# Replacing side chains in a nanobody against a ferritin-like domain-containing protein

The target is a ferritin-like domain-containing protein: MSNKNEIIKSLQFLVTNLSQAADLHAMQSRIFASQGFSKLAEKYKEHAAEEREFVVKFMDRILDLGGELKLESKEGDKVYKDAVEFIKADFEVSKNGLCEVATFVENAKADYIRMIC

The starting binder is a nanobody: QVQLQESGGGSVQAGGSLKLSCAASGRTFSKYFMGWFRQAPGQDREFVATIINFRNRVYADSVKGRFTISRDNAKNTGYLQMNSLKPEDTAVYYCAAARDFLDVLDGDAEYWGQGTQVTVSS

Computed backbone of the complex, before any changes:
């Protein structure tokens, strides 16, 4: 029983955080698209979609365990206009992801990114 | 097939730090979710931490703020940084991996390491 309640708590935490992450990444995708960074925009569109798939799966698991779904508020993350500043702030970009971004960032002053690649 | 090997365990005084590693054999580690569990003598194996992605990590309440899970898919390695260690953290620590995140979170992981002993003296 305590293990079940701990799992429900963890899943609700993930539902709350991944839902906001999906919205953030969807917003960043549209900003990048408007700046002509079409591959970067597509990458973050895919991230948002994957995060939403996890949210649904975790909500279903909460219900299967007899838990209740909660709509929680969370302070929003910063939305960035500059692609390089967003990448510096986003810890999820791997070394390979940074190389991929550097390839497609048209006007980026991305010396840091090129050094990583 | 995934084989997991933990390392970095040992004895430390209370308040000390250790960093555990979980080396995975196989080039497909990036397709697996992973987590850490621990088992003290006479107790059930308990969840410690798991990671879904760089931003989303889940911890047992008993270790929040003291432990940090991470992974490096290029090195096929997961990590558990353990700070501010307490005698209650004494256990064998296991790395676990599964294709489904829920199997890791639930403790029903497909693959388990052999474990590494962590001993914290008062």
């Amino acid at each position: 029983m305590s293990n079940k309640n701990e799992i429900i708590k963890s899943l609700q935490f993930l539902v709350t955080n991944l839902s906001q992450a999906a919205d953030l990444h969807a917003m960043q995708s549209r900003i990048f698209a408007s700046q002509g960074f079409s591959k970067l925009a597509e990458k973050y569109k895919e991230h948002a979609a994957e995060e939403r798939e996890f949210v649904v799966k975790f909500m279903d698991r909460i219900l299967d365990l007899g838990g209740e779904l909660k709509l929680e508020s969370k302070e929003g993350d910063k939305v960035y206009k500059d692609a390089v500043e967003f990448i510096k702030a986003d810890f999820e970009v791997s070394k390979n992801g940074l190389c991929e971004v550097a390839t497609f960032v048209e006007n980026a002053k991305a010396d840091y990114i090129r050094m990583i690649c | 097939q995934v084989q997991l090997q933990e390392s970095g365990g040992g004895s430390v005084q209370a308040g000390g730090s250790l960093k555990l590693s979980c080396a995975a054999s196989g080039r497909t580690f990036s397709k697996y979710f992973m987590g850490w569990f621990r088992q003290a003598p006479g107790q059930d194996r308990e969840f410690v931490a798991t990671i879904i992605n760089f931003r989303n990590r889940v911890y047992a309440d008993s270790v929040k703020g003291r432990f940090t899970i991470s992974r490096d898919n290029a090195k096929n390695t997961g990590y558990l940084q353990m700070n501010s260690l307490k005698p209650e953290d004494t256990a064998v620590y296991y790395c676990a991996a599964a294709r489904d995140f829920l199997d890791v979170l639930d403790g029903d992981a497909e693959y388990w390491g052999q474990g590494t002993q962590v001993t914290v003296s008062s």

The site is mostly helical. It includes the target's hydrophobic I7, L11, L14, L18, F54 and F58, along with its charged K9, K57, R61, D77 and D90. All structures and binding effects here are computed, and none has been checked by experiment. Each round is compared with the reference, the best design up to that point.

1. The binder's L105, in CDR3, rests against target L11, so what does L105F do? The modelled interaction gets weaker, and leucine stays. The variant has no reliable placement on the target, which leaves no contacts to explain the loss.

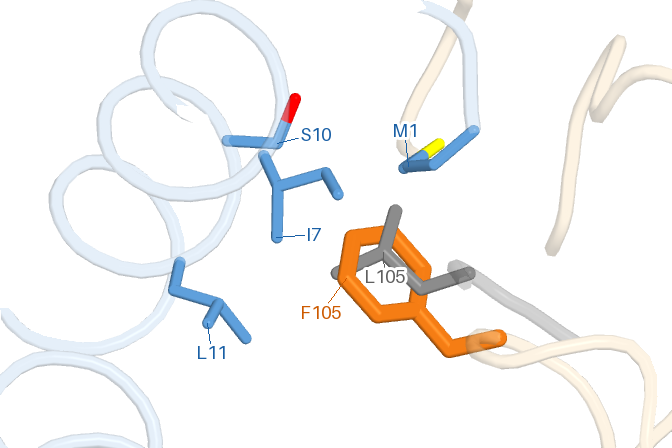
L105F near target M1, I7, S10 and L11, with the old side chain gray, the new one orange and target residues blue. Here and below, any dashes link polar atoms that lie close in one sampled model; some don't hold up in repeat predictions, and the text doesn't count them.

2. In CDR2, I52 lies against target F54 and F58; how does the smaller, more polar I52T fare? Predicted strength is about the same, and the reference stands. The binder shifts: T52 meets target L14, binder F54 gains target L18, E50 and E51, and binder R55 loses its salt bridge to target D90. These changes may offset one another.

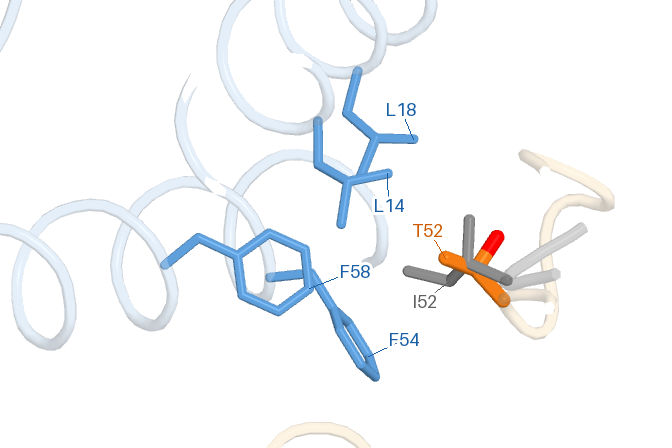
I52T with target L14, L18, F54 and F58.

3. What follows from F54H, where the binder's own F54, in CDR2, touches target F91? The modelled interaction gets stronger, and F54H enters the reference. Histidine keeps that contact, lies against target D90 and hydrogen-bonds to its backbone, while binder I52 gains target L14. A ring with polar atoms probably suits this spot because it can both pack and bond.

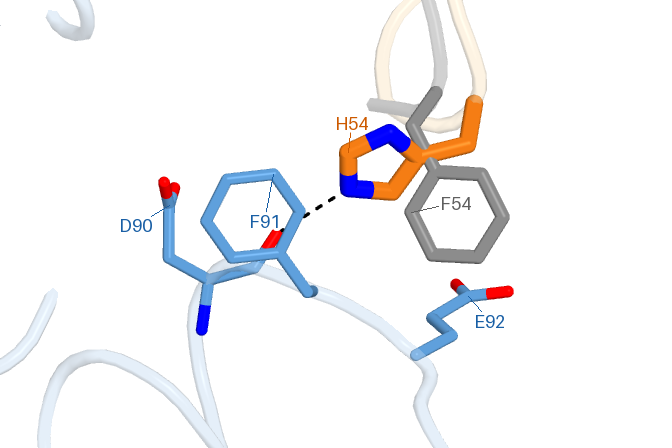
F54H beside target D90, F91 and E92.

4. V58 in CDR2 sits on target S10 and L14; what comes of lengthening it with V58L? Predicted binding weakens, so valine remains. Leucine keeps both neighbors and adds target F13, so the contacts do not account for the decline.

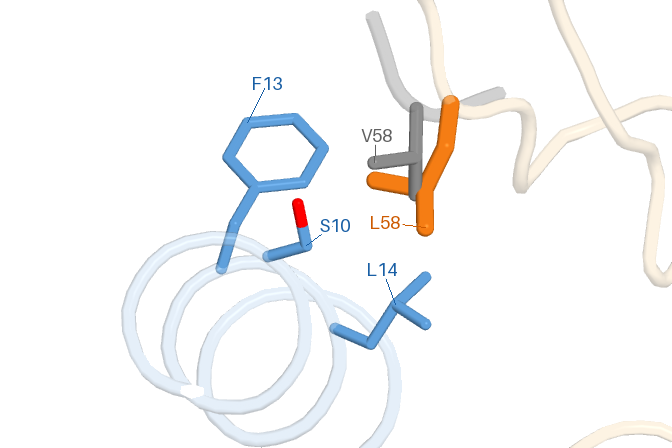
V58L with target S10, F13 and L14.

5. How does the design respond to N56R, at a CDR2 asparagine that touches target L18? The modelled interaction becomes far weaker, and the replacement is dropped. No dependable pose emerges, though a long, charged side chain may be hard to fit beside a hydrophobic residue.

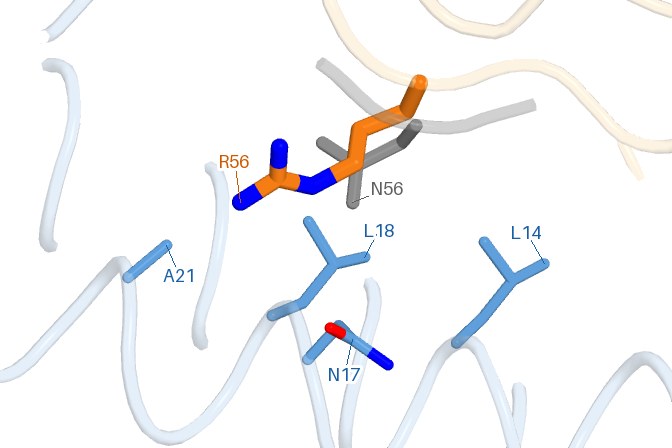
N56R near target L14, N17, L18 and A21.

6. D106 in CDR3 forms a salt bridge with target R61, so what is the effect of D106S? Modelled strength hardly changes, and aspartate stays. Serine gives up the bridge and only grazes target I7. Meanwhile binder L105 gains target S10, and binder D61 is no longer near the like charge of target E6, which may compensate.

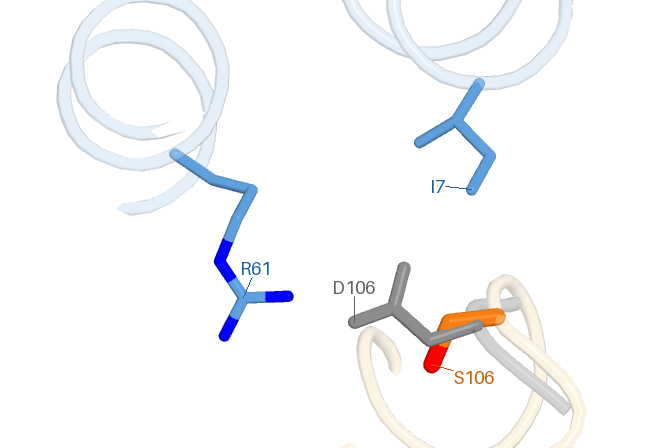
D106S with target I7 and R61.

7. What does L102Y do to the CDR3 position nestled against target K57, F58 and R61? It makes the modelled interaction much weaker and is set aside. The binding arrangement is uncertain, but the space may be too tight for a rigid ring.

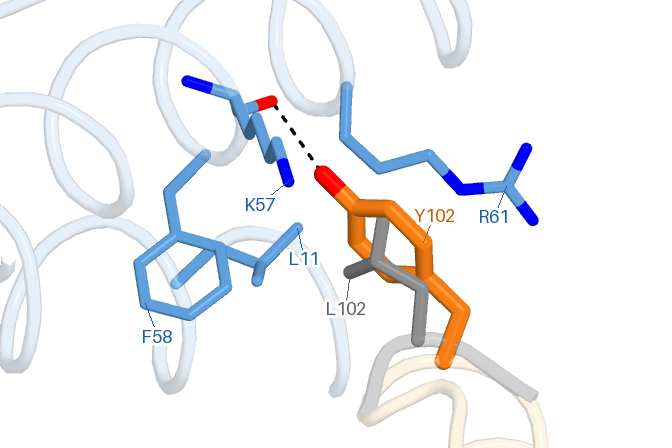
L102Y among target L11, K57, F58 and R61.

8. With F54H in place and binder L105 touching target I7 and L11, how does L105F turn out? Once more the modelled interaction weakens, and leucine is kept. Phenylalanine contacts target I7, S10 and L11, while binder V58 loses target S10. The ring may win its room at a neighbor's expense.

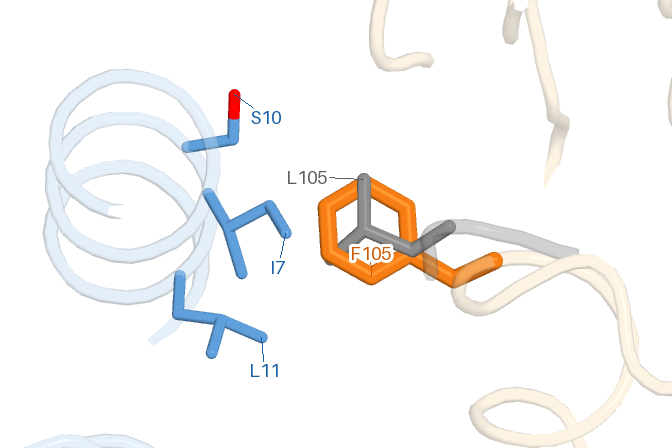
L105F beside target I7, S10 and L11.

9. Binder N56 still lies against target L18; what happens with the aromatic replacement N56Y? Predicted binding is weaker, leaving the reference unchanged. Tyrosine touches target N17, L18 and A21 and hydrogen-bonds to the N17 backbone, but binder I52 loses target L14. As may be true of arginine, its bulk could disturb nearby packing.

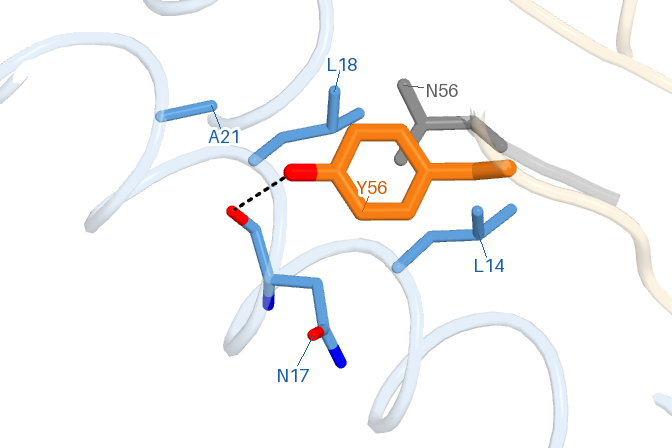
N56Y with target L14, N17, L18 and A21.

10. F101 in CDR3 presses on target L14 and F58, so what does adding a hydroxyl through F101Y do? The modelled interaction loses strength, and phenylalanine stays. Tyrosine has the same partners, so the cost may lie in placing a polar group in hydrophobic surroundings.

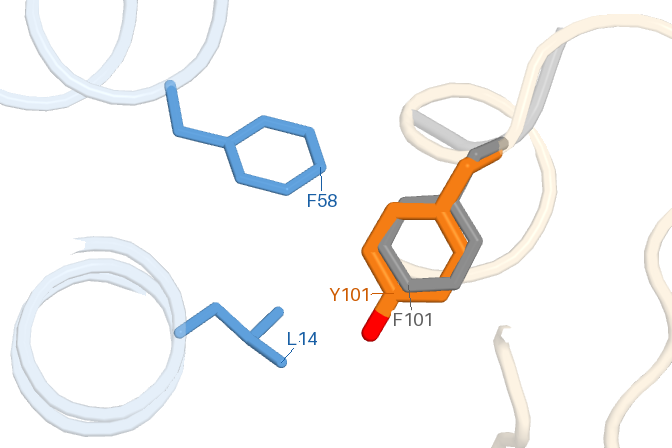
F101Y beside target L14 and F58.

11. What about I52Y, where the binder's isoleucine now meets target L14, F54 and F58? The result is a weaker modelled interaction, and it is not retained. Tyrosine trades target L14 for L18, while binder N56 does the reverse. Binder H54 and D61 gain target E92 and E6, respectively, but the new hydroxyl may sit poorly among nonpolar side chains.

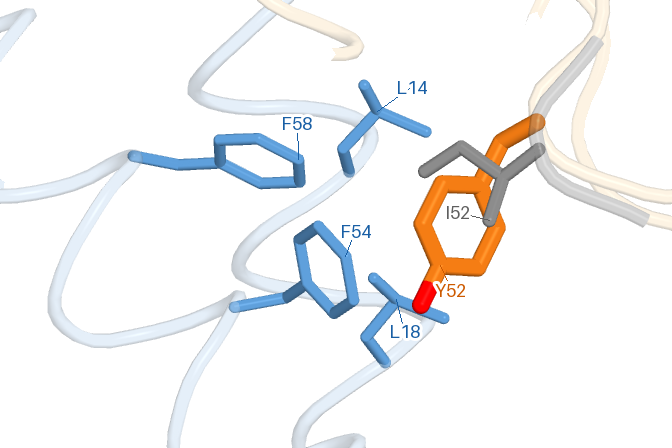
I52Y with target L14, L18, F54 and F58.

12. R55 in CDR2 pairs its charge with target D90; how does R55G play out? Predicted binding falls sharply, so arginine remains. Glycine only brushes target E92, and the binder moves on the surface. Both the lost salt bridge and a more flexible loop could contribute.

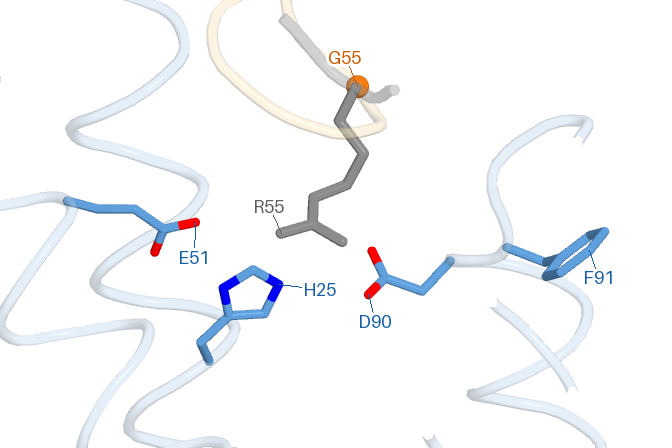
R55G near target H25, E51, D90 and F91.

13. What is the outcome of L102W, at the binder leucine that contacts target K57, F58 and R61? The modelled interaction gets far weaker, and the reference holds. Tryptophan yields no trustworthy pose, which, together with the tyrosine result, suggests little room for large rings.

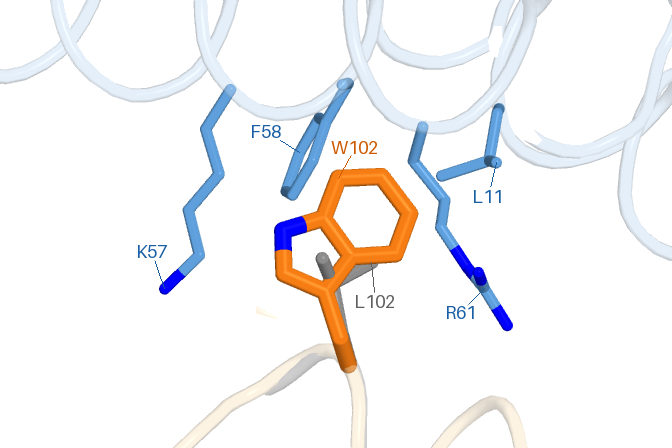
L102W laid onto the earlier design's pose, with target L11, K57, F58 and R61.

14. Against those same target residues, how does L102I fare, changing shape without changing size? Modelled binding weakens, and leucine stays. Isoleucine still touches target K57, F58 and R61, so the contacts offer no explanation. Branching closer to the backbone may fit less well.

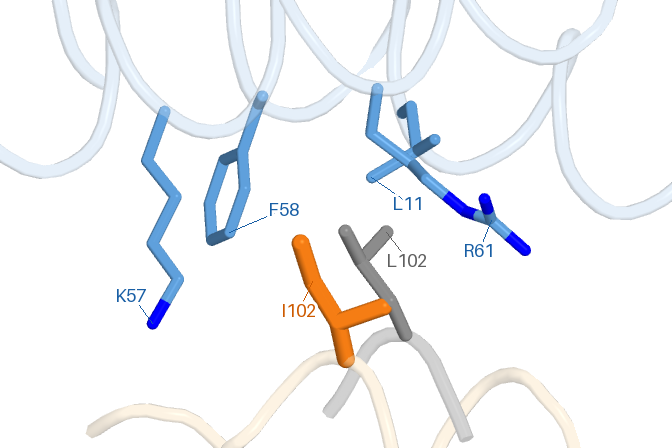
L102I among target L11, K57, F58 and R61.

15. What happens when F101I removes the binder's ring from target L14 and F58? The modelled interaction is much weaker, and the replacement is discarded. Isoleucine touches target F54 and F58 but not L14. Binder I52 swaps target F58 for L18, binder L105 loses target L11, and binder N53 gains a hydrogen bond to target E51. The ring probably helps organize the packing around it.

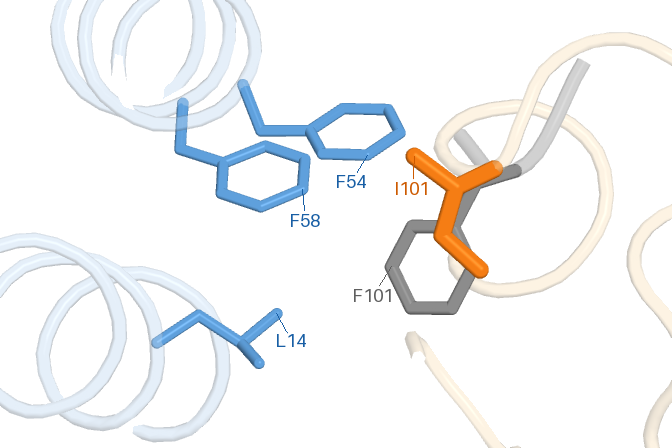
F101I with target L14, F54 and F58.

16. Binder I52 contacts target L14, F54 and F58; what does I52F bring? The modelled interaction strengthens, and I52F joins F54H in the reference. Phenylalanine keeps those partners and adds target L18. Binder N56 moves from target L18 to L14, and binder R55 hydrogen-bonds to the backbone of target A89. Comparison with tyrosine suggests that this patch welcomes a ring without a hydroxyl.

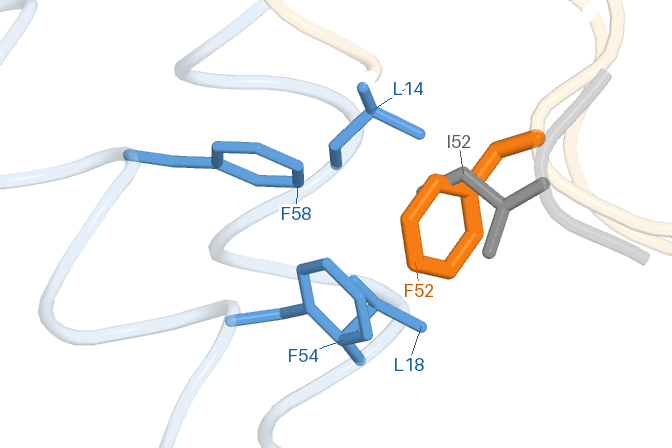
I52F among target L14, L18, F54 and F58.

17. F33 in CDR1 leans on target F54, so what does enlarging it through F33W do? Predicted binding drops steeply, and phenylalanine is retained. The variant cannot be placed with confidence, so crowding by the larger ring is only a possibility.

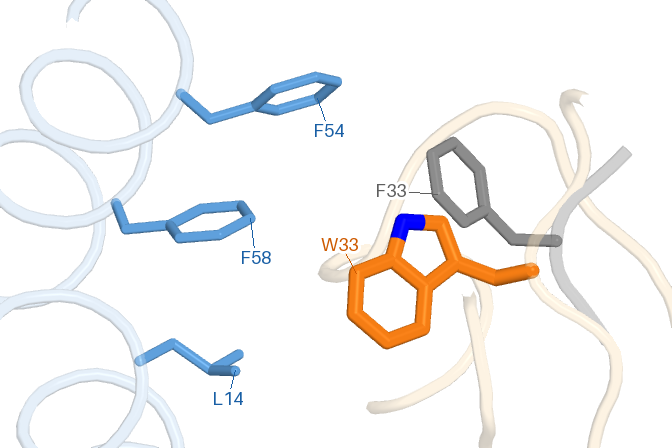
F33W laid onto the earlier design's pose, with target L14, F54 and F58.

18. How does D106E affect the design, lengthening the binder side chain that pairs with target R61? The modelled interaction gets stronger, and D106E is carried forward. Glutamate keeps the salt bridge and also rests on target I7, probably thanks to its extra methylene. Binder H54 gains target V93, binder L105 trades target I7 for S10, and binder R55 loses its bond to target A89.

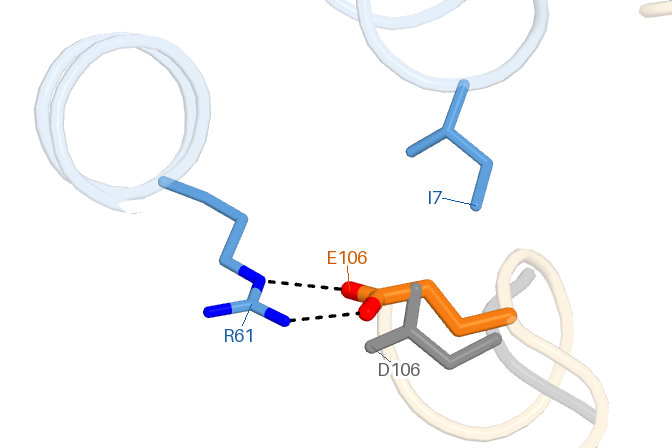
D106E beside target I7 and R61.

19. Binder L105 now touches target S10 and L11; what follows from L105T? The modelled interaction becomes far weaker, so leucine stays. No reliable pose is available, but threonine may be too short and polar to cover target L11.

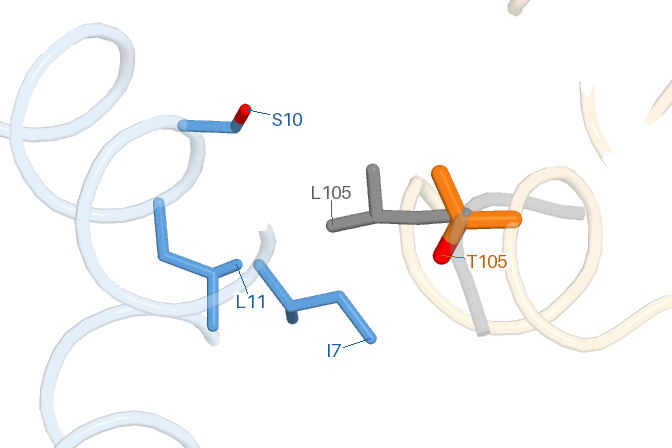
L105T near target I7, S10 and L11.

The best design carries I52F+F54H+D106E, has a confidently modelled interface and is predicted to bind far more strongly than the start: QVQLQESGGGSVQAGGSLKLSCAASGRTFSKYFMGWFRQAPGQDREFVATIFNHRNRVYADSVKGRFTISRDNAKNTGYLQMNSLKPEDTAVYYCAAARDFLDVLEGDAEYWGQGTQVTVSS

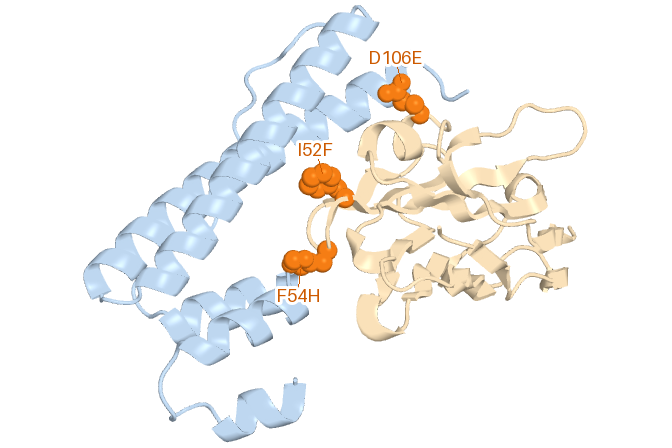
The final complex, with the target pale blue, the binder pale orange and side chains that differ from the start as orange spheres.

The predictions favor a closely fitted hydrophobic center. Binder F33, F52 and F101 together cover target L14, L18, F54 and F58. Leucines suit binder positions 102 and 105, near target L11, while the compact N56 and V58 suit the surface around target L14.

Around that center, they favor polar side chains with suitable reach. Binder E106 pairs with target R61 while touching I7. Histidine is preferred at binder position 54, which ends up against target V93 and S94, and arginine at 55, which ends up paired with target D77. Binder D61 and D100 form salt bridges with target K9 and K57, respectively, though no replacement tests them.

The predictions disfavor hydroxyl-bearing rings at binder positions 52 and 101, extra bulk at 33, 56, 58, 102 and 105, isoleucine at 101 or 102, threonine at 105 and glycine at 55. Touching more of the target is not enough in these models: a side chain also seems to need the shape and polarity that suit its neighbors.